# Substitutions in an antibody Fv modelled against dynein light chain Tctex-type 1

The target is dynein light chain Tctex-type 1 from Heterotrichida, a small subunit of the dynein motor complex. Its site is a mostly helical surface with an adjoining loop, mixing charged, polar and hydrophobic side chains.

Target sequence: MTEYIFLLFAILELTIYGYNNMQHESFAVLKEDVATAVNKLVNSFLSNKEYNQDEVQNWTASLSEDIVKTLKTMSTNFKFCVSCVILQKGDAGMHISTTCYWDSNVDGSVAIKCENNSMYCIVNIFGVSF

Starting Fv: VH: EVQLVQSGAEVKKPGESLKISCKGSGYTDTYYSIAWVRQMPGKGLEWMGMILMDVSYPRYSPSFQGQVTISADKSITTAYLQWSSLKASDTAMYYCARESLEVGQALQYWGQGTLVTVSS VL: DIVMTQTPLSSPVTLGQPASISCRSSQSLPGEGLRAQFSWLQQRPGQPPRLLIYKVSNRLSGVPDRFSGSGAGTDFTLKISRVEAEDVGVYYCMQRYNLTFTFGGGTKVEIK

Co-folded model of the target and the binder:
């Protein structure tokens, strides 16, 4: 009786260990590092800027490029897609939803929301496993 | 022409602080990481941690989390490894290494090493 | 975390004879072949480590063709077809995964 219970726990532990090792390749494992690094990058970008209608197109383009470059140094196991939105602070509301049809066991996404006195910056990052 | 040049050898007493450096040259890009590697006398290589230079984001080995601080100044392409209070067991050779996307993020470039000796 | 186990610990070899070094990973490495982030380092006596093989089997420029890497899953091998005096040193396997690096314990190659 006791030997069978011990064996069952050993088998379960080995099964969980194997499953966890396979999940090391998922975006979920990288998600916290991505969120932290990109948050630092976006906040640094915002710290010296005030909303400017003539510059925002260049800002979103350059920021999204910088983010992709940072993501590439973090992992080469994913295709990364980055969406960058800058919104001037005002009375208008905004809601953004995303949805993806992929392998939810390995693929994933993270949203980063930052702001300064004059604008919001919302970055959506999608990691699709190779 | 990529080179990593580390600061010189250090002789310290237990309890003292220390900050050693790794300066890169031969490139201007900031989108890379620098790893710190310990080699205790007569022992193998141990990964201590790394830093994403562009954002100064460090990641530590669990064995070294809380024991050292990894930092960077990307404007001078320099990474740092720092102890607030050295122990005799910190006596080792310390290498920095730069990963490269061209070789699948392997550690392609290595510094010459910094020997740290901690003795009373 | 990933643990890399190398065998043998020491490989004394007659000059001109082959050497073979094994490295076993505690878990299957992601992206077998093109995507695997497994490499081999050489450390000659008194020198810093040097990259030899990256992505399992690719020789770095300037590395002699007597060095070859192979493997998949959890088992990897570095072979030196004809050991030369300059090949004396310690060889480490290395794996990168999610902003972390792991080294094997090392294999000392020496001329007997």
């Amino acid at each position: 009786m006791t030997e069978y219970i011990f064996l069952l726990f050993a088998i379960l532990e080995l099964t969980i260990y194997g499953y966890n090792n396979m999940q090391h390749e998922s975006f979920a494992v990288l998600k916290e590092d991505v969120a932290t690094a990109v948050n630092k990058l976006v906040n640094s970008f915002l710290s010296n800027k005030e909303y400017n209608q003539d510059e925002v197109q260049n800002w979103t383009a350059s920021l999204s490029e910088d983010i992709v470059k940072t993501l590439k140094t973090m992992s080469t196991n994913f295709k990364f897609c980055v969406s960058c939105v800058i919104l001037q602070k005002g009375d208008a509301g905004m809601h953004i939803s995303t949805t993806c049809y992929w392998d939810s066991n390995v693929d994933g996404s993270v949203a980063i929301k930052c702001e300064n006195n004059s604008m919001y910056c919302i970055v959506n990052i999608f990691g699709v496993s190779f | 022409e990529v080179q990593l040049v580390q600061s010189g050898a250090e002789v310290k007493k237990p309890g003292e602080s220390l900050k050693i450096s790794c300066k890169g040259s031969g490139y201007t890009d900031t989108y890379y990481s620098i790893a710190w590697v310990r080699q205790m006398p007569g022992k193998g290589l141990e990964w201590m941690g790394m830093i994403l230079m562009d954002v100064s984001y460090p990641r530590y080995s669990p064995s070294f989390q809380g024991q050292v601080t990894i930092s960077a100044d990307k404007s001078i392409t320099t990474a740092y490894l720092q102890w607030s209070s050295l122990k005799a067991s910190d006596t080792a050779m310390y290498y920095c290494a730069r990963e490269s996307l061209e070789v699948g993020q392997a550690l392609q470039y290595w510094g010459q090493g910094t020997l740290v000796t901690v003795s009373s | 975390d990933i643990v890399m186990t190398q065998t043998p610990l020491s490989s004394p070899v007659t000059l001109g004879q082959p050497a073979s070094i094994s490295c076993r990973s505690s878990q299957s490495l992601p992206g077998e072949g093109l995507r695997a982030q497994f490499s081999w380092l050489q450390q000659r006596p008194g020198q810093p480590p040097r990259l030899l093989i990256y992505k399992v089997s690719n020789r770095l420029s300037g590395v002699p063709d007597r060095f070859s890497g192979s493997g998949a899953g959890t088992d990897f091998t570095l072979k030196i077809s004809r050991v030369e005096a300059e090949d004396v040193g310690v060889y480490y396997c290395m794996q990168r995964y999610n902003l972390t690096f792991t080294f094997g314990g090392g294999t000392k190659v020496e001329i007997k």

All structures and outcomes here come from a computational model, and none is a laboratory measurement. Numbering is sequential along each chain, and "heavy-chain" and "light-chain" always refer to the antibody.

Initially, CDR-H2 lies against target helix residues including D33, K40, T70 and M74. CDR-H1 meets target D66 and K69, CDR-H3 sits near target K72, and the light-chain loops reach target H24 and the stretch around T76. Each variant is built on and compared with the reference, the best design so far.

## Heavy-chain Y31F and E99A

Heavy-chain Y31F with E99A scores above the starting design. In CDR-H1, phenylalanine gives up the hydrogen bond to target D66 but rests against both D66 and K69. In CDR-H3, alanine replaces a glutamate that only grazed target T73. Shedding polar groups may lower the cost of excluding water, although neither substitution is isolated. Both carry forward into the new reference.

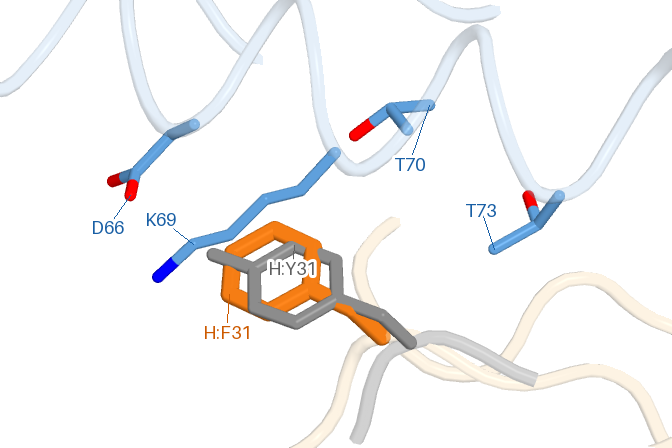
Heavy-chain Y31F, with the old side chain gray, the new one orange, and target D66, K69, T70 and T73 blue. The close-ups each come from a single predicted structure, whose polar contacts are dashed; the discussion ignores those that don't recur across predictions.

## Heavy-chain L52W and R59N

The calculation strongly disfavors heavy-chain L52W with R59N. In CDR-H2, leucine lay against target T73 and M74, whereas tryptophan meets A37, T70 and T73 in a different pose. Asparagine trades arginine's salt bridge with target D33 for a hydrogen bond to K40. Added bulk and lost charge pairing could both contribute.

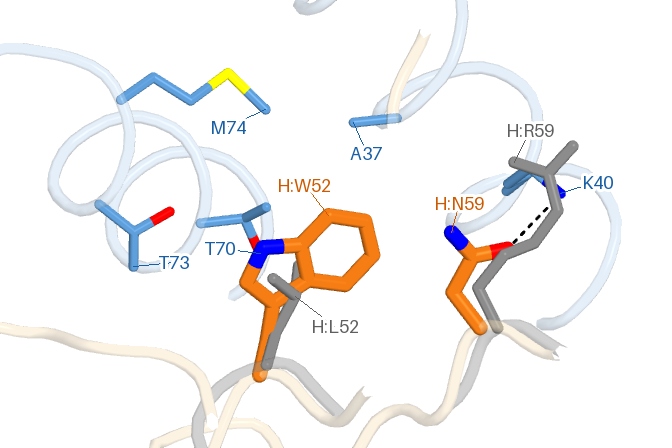
Heavy-chain L52W and R59N near target K40, T73 and M74, with the old binder superimposed on the new pose.

## Heavy-chain Y32G and L52I

Heavy-chain Y32G with L52I scores far below the reference. Position 32 stays in marginal contact with target T73. Isoleucine keeps target M74 but loses T73, and heavy-chain D54 loses its hold on target T70. Altered branching or glycine's flexibility may unsettle the loops.

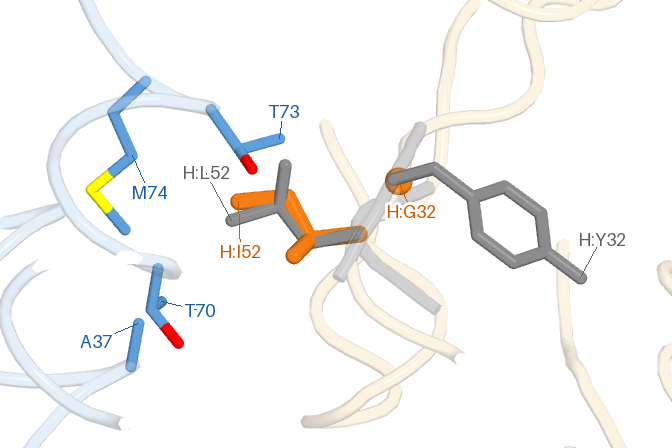
Heavy-chain L52I and Y32G beside target T70, T73 and M74.

## Heavy-chain L101Y and light-chain R96V

Combining heavy-chain L101Y with light-chain R96V is predicted to be very damaging. Tyrosine retains the CDR-H3 contact with target K72 and adds T76. In CDR-L3, valine cannot replace arginine's hydrogen bond to the target T73 backbone, and light-chain N98 loses target L30 and S75. These light-chain losses are a plausible cause.

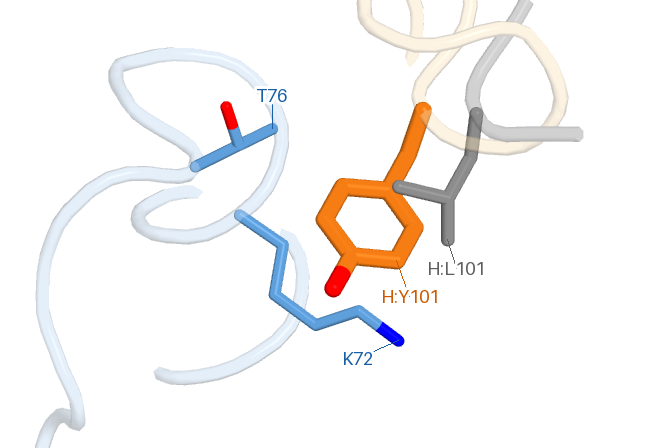
Heavy-chain L101Y with target K72 and T76.

## Heavy-chain Q105W and light-chain N98W

Heavy-chain Q105W with light-chain N98W is far inferior by the score. In the reference, the glutamine hydrogen-bonds to the target K72 backbone, while the asparagine bonds to target S75 and touches L30. The variant cannot be placed reliably, so crowding by the tryptophans is only a conjecture.

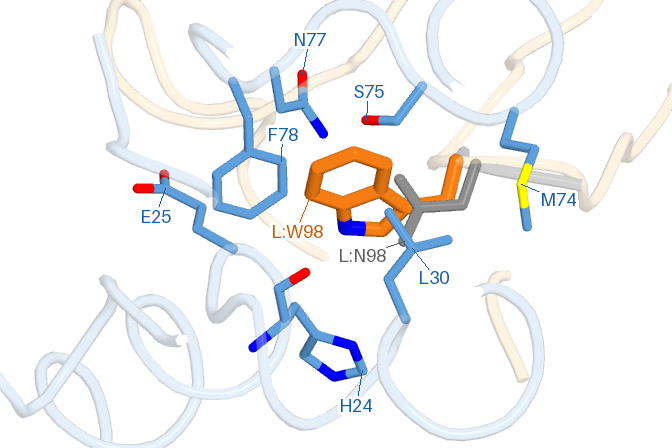
Light-chain N98W overlaid on the earlier pose, near target L30, M74 and S75.

## Heavy-chain F31Y and light-chain L34W

Heavy-chain F31Y with light-chain L34W is expected to hurt. Tyrosine restores the hydrogen bond to target D66, but the CDR-L1 tryptophan loses leucine's contact with target F130 and merely brushes N77. Heavy-chain V55 also loses its backbone hydrogen bond to target K40. The restored bond apparently fails to compensate.

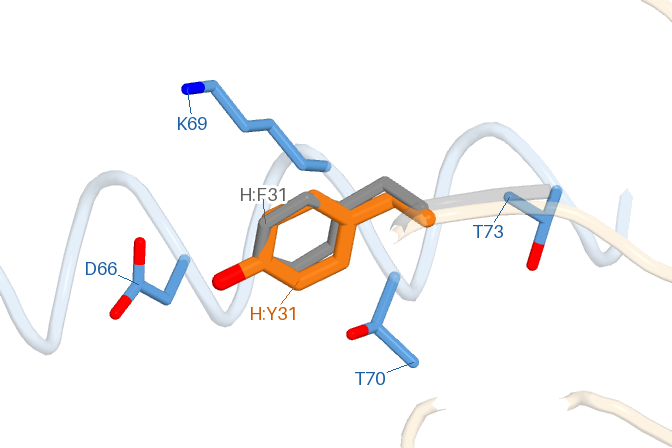
Heavy-chain F31Y beside target D66 and K69.

## Heavy-chain D54N and S56D

Heavy-chain D54N with S56D is favored by the calculation. Asparagine keeps the hydrogen bond to target T70 with less packing, and position 56 keeps its backbone bond to target K40. Heavy-chain R59 now also lies against target D33. Moving the negative charge along CDR-H2 may suit the nearby lysine, though no new salt bridge appears. This variant becomes the reference.

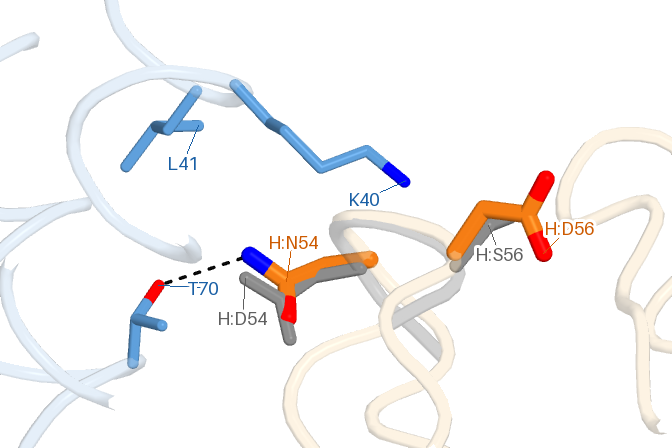
Heavy-chain D54N and S56D with target K40, L41 and T70.

## Heavy-chain V55M and light-chain Q37N

Heavy-chain V55M with light-chain Q37N scores far below the new reference. Methionine preserves valine's backbone bond to target K40 and contact with L41, adding packing against A37 and K40. In CDR-L1, asparagine still hydrogen-bonds to target T76. The contacts do not explain the drop.

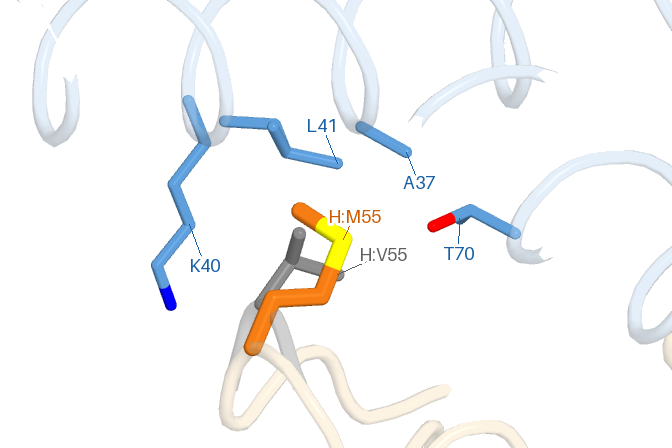
Heavy-chain V55M among target A37, K40, L41 and T70.

## Heavy-chain Q105G and light-chain Q37G

Heavy-chain Q105G with light-chain Q37G is predicted to be tolerated, without gain, so the reference stands. The glycines give up hydrogen bonds to the target K72 backbone and T76, respectively. Those bonds may be worth little more than the bonds to water they replace.

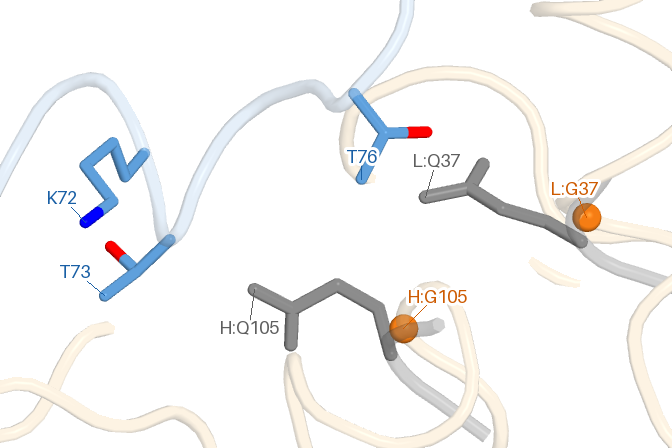
Heavy-chain Q105G and light-chain Q37G near target K72, T73 and T76.

## Light-chain S28G and Q37T

Light-chain S28G with Q37T scores about level with the reference and is not retained. Neither residue at position 28 engages the target consistently. Threonine loses the hydrogen bond to target T76, again suggesting it is dispensable, while light-chain P30 gains contact with target E25.

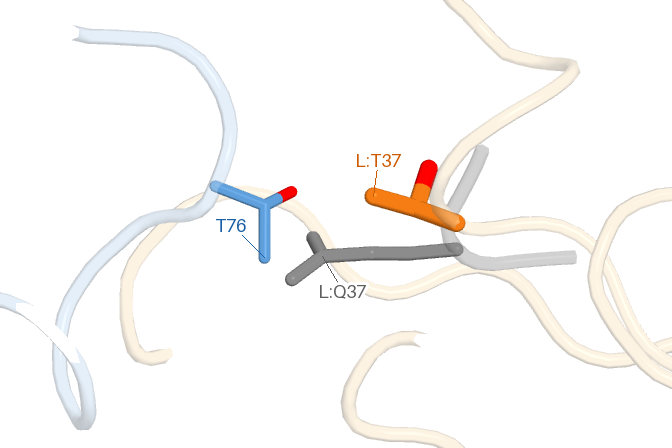
Light-chain Q37T beside target T76.

## Heavy-chain Y32N and L52S

Heavy-chain Y32N with L52S is expected to hurt greatly. Position 32 still only skims target T73. Serine hydrogen-bonds to that threonine but abandons leucine's contact with target M74, and the backbone bond from heavy-chain V55 to target K40 disappears. A small polar group may be a poor substitute for hydrophobic packing here.

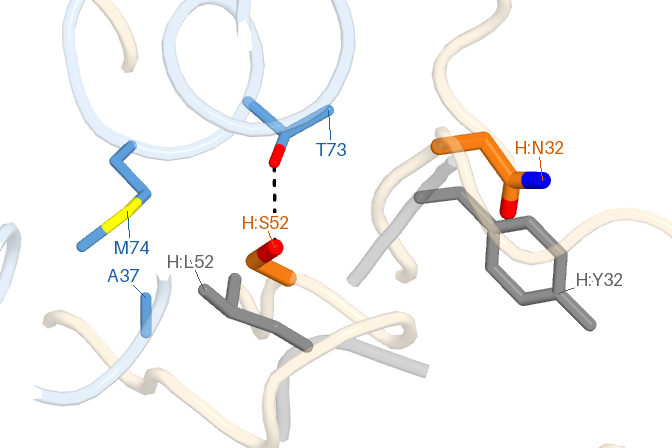
Heavy-chain L52S and Y32N with target A37, T73 and M74.

## Heavy-chain L101F and light-chain S28K

The calculation is essentially indifferent to heavy-chain L101F with light-chain S28K, leaving the reference in place. Phenylalanine rests on target K72 as leucine did, and the new lysine, like serine, finds no lasting partner. Position 101 appears to have room for a ring.

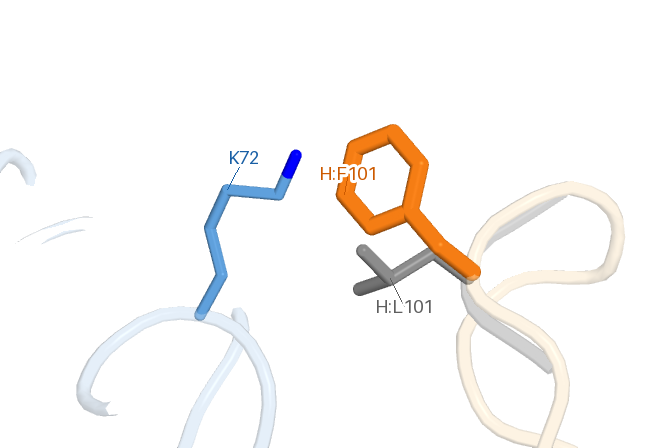
Heavy-chain L101F beside target K72.

## Light-chain Q27L and N98A

Light-chain Q27L with N98A is predicted to be roughly neutral and is not carried forward. Hydrogen bonds to target H24 and S75 vanish, as does the contact of heavy-chain L101 with target K72. Alanine still touches target L30, so a small side chain seems sufficient there.

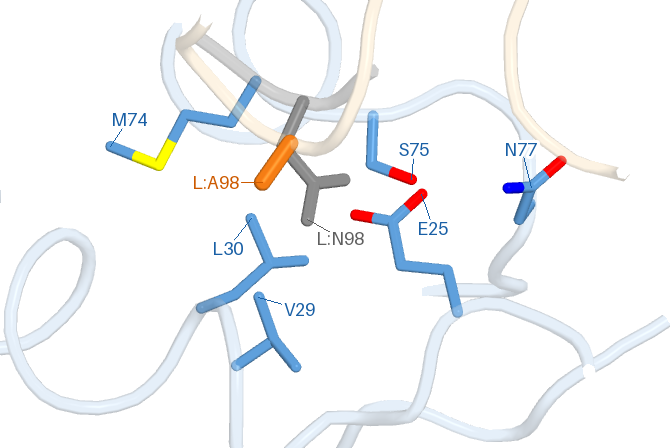
Light-chain N98A near target V29, L30 and S75.

## Heavy-chain V55F and light-chain R96K

Heavy-chain V55F with light-chain R96K is heavily disfavored by the calculation. Valine engaged target K40 and L41, and arginine the target T73 backbone, but the variant's placement is too uncertain to assign contacts. The ring may be too large, or lysine may not reproduce arginine's bonding geometry.

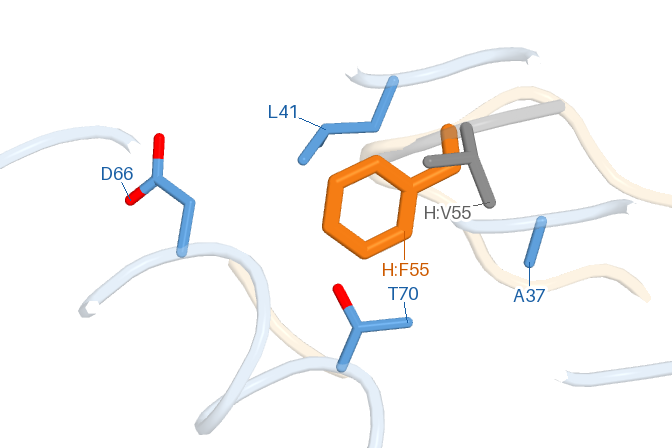
Heavy-chain V55F with target A37, L41, D66 and T70.

## Heavy-chain L101Y and light-chain G33N

Heavy-chain L101Y with light-chain G33N is comparable by the score, and the reference is kept. Tyrosine maintains contact with target K72, while light-chain position 33 stays at the fringe near target N77. This tolerance points to light-chain R96V as the likelier problem in the earlier pairing with L101Y.

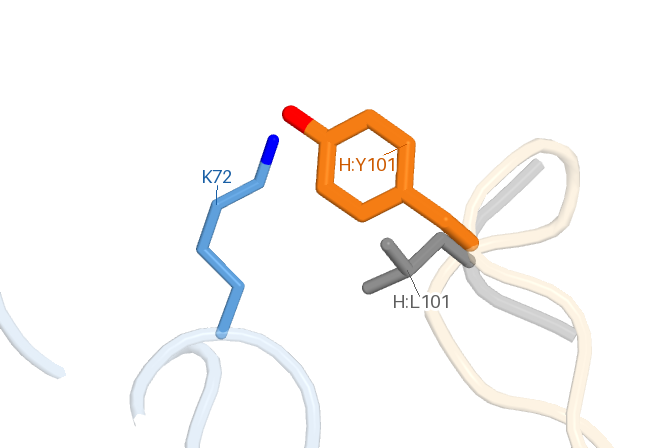
Heavy-chain L101Y beside target K72.

## Heavy-chain Y57D and light-chain R35L

Heavy-chain Y57D with light-chain R35L is predicted to be severely damaging. Aspartate forms a salt bridge with target K40 but forfeits tyrosine's hydrogen bond to D33 and packing against D33 and T36. Heavy-chain V55 loses its backbone bond to target K40, while the new leucine, unlike arginine, contacts target N77. Losing the aromatic ring probably outweighs the gains.

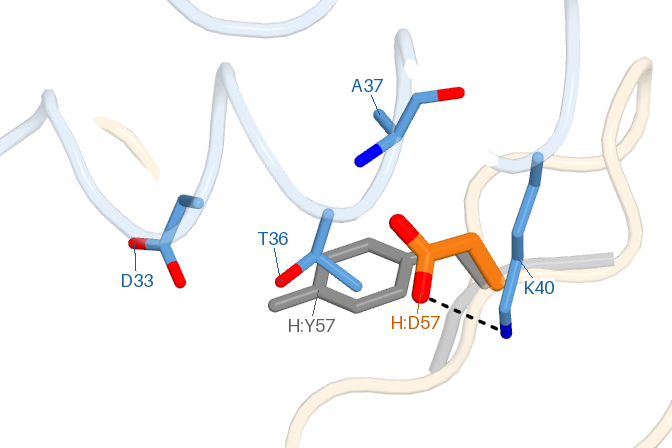
Heavy-chain Y57D among target D33, T36, A37 and K40.

## Heavy-chain Y31F, D54N, S56D and E99A together

The best design carries these four substitutions. It scores far above the start, and its interface is predicted with confidence.

Final Fv: VH: EVQLVQSGAEVKKPGESLKISCKGSGYTDTFYSIAWVRQMPGKGLEWMGMILMNVDYPRYSPSFQGQVTISADKSITTAYLQWSSLKASDTAMYYCARASLEVGQALQYWGQGTLVTVSS VL: DIVMTQTPLSSPVTLGQPASISCRSSQSLPGEGLRAQFSWLQQRPGQPPRLLIYKVSNRLSGVPDRFSGSGAGTDFTLKISRVEAEDVGVYYCMQRYNLTFTFGGGTKVEIK

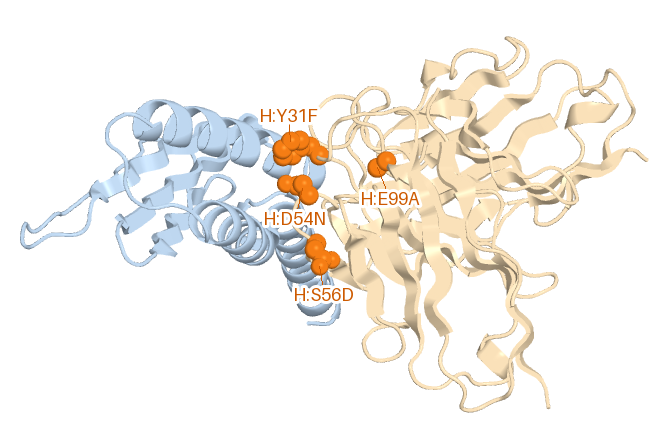
The final complex, with the target pale blue, the binder pale orange and side chains that differ from the start as orange spheres.

The predictions favor an interface carried by CDR-H2 and CDR-L3, although paired substitutions make each residue's role an inference. Preferred heavy-chain residues are leucine at 52 against target M74, compact valine at 55 beside target L41, and tyrosine at 57 and arginine at 59 facing target D33. Heavy-chain F31 with A99, and neutral N54 with acidic D56, are favored pairs. The preferred light-chain arrangement keeps R96 bonded to the target T73 backbone, with Y97 and L99 providing packing that no variant tests.

Heavy-chain position 101 accepts leucine or an aromatic ring, and the hydrogen bonds from heavy-chain Q105 and light-chain Q27, Q37 and N98 appear optional. The predictions argue against reshaping heavy-chain L52 or Y32, enlarging heavy-chain V55, removing the partners of target D33, replacing light-chain R96, or placing tryptophans at heavy-chain 105 and light-chain 98 together.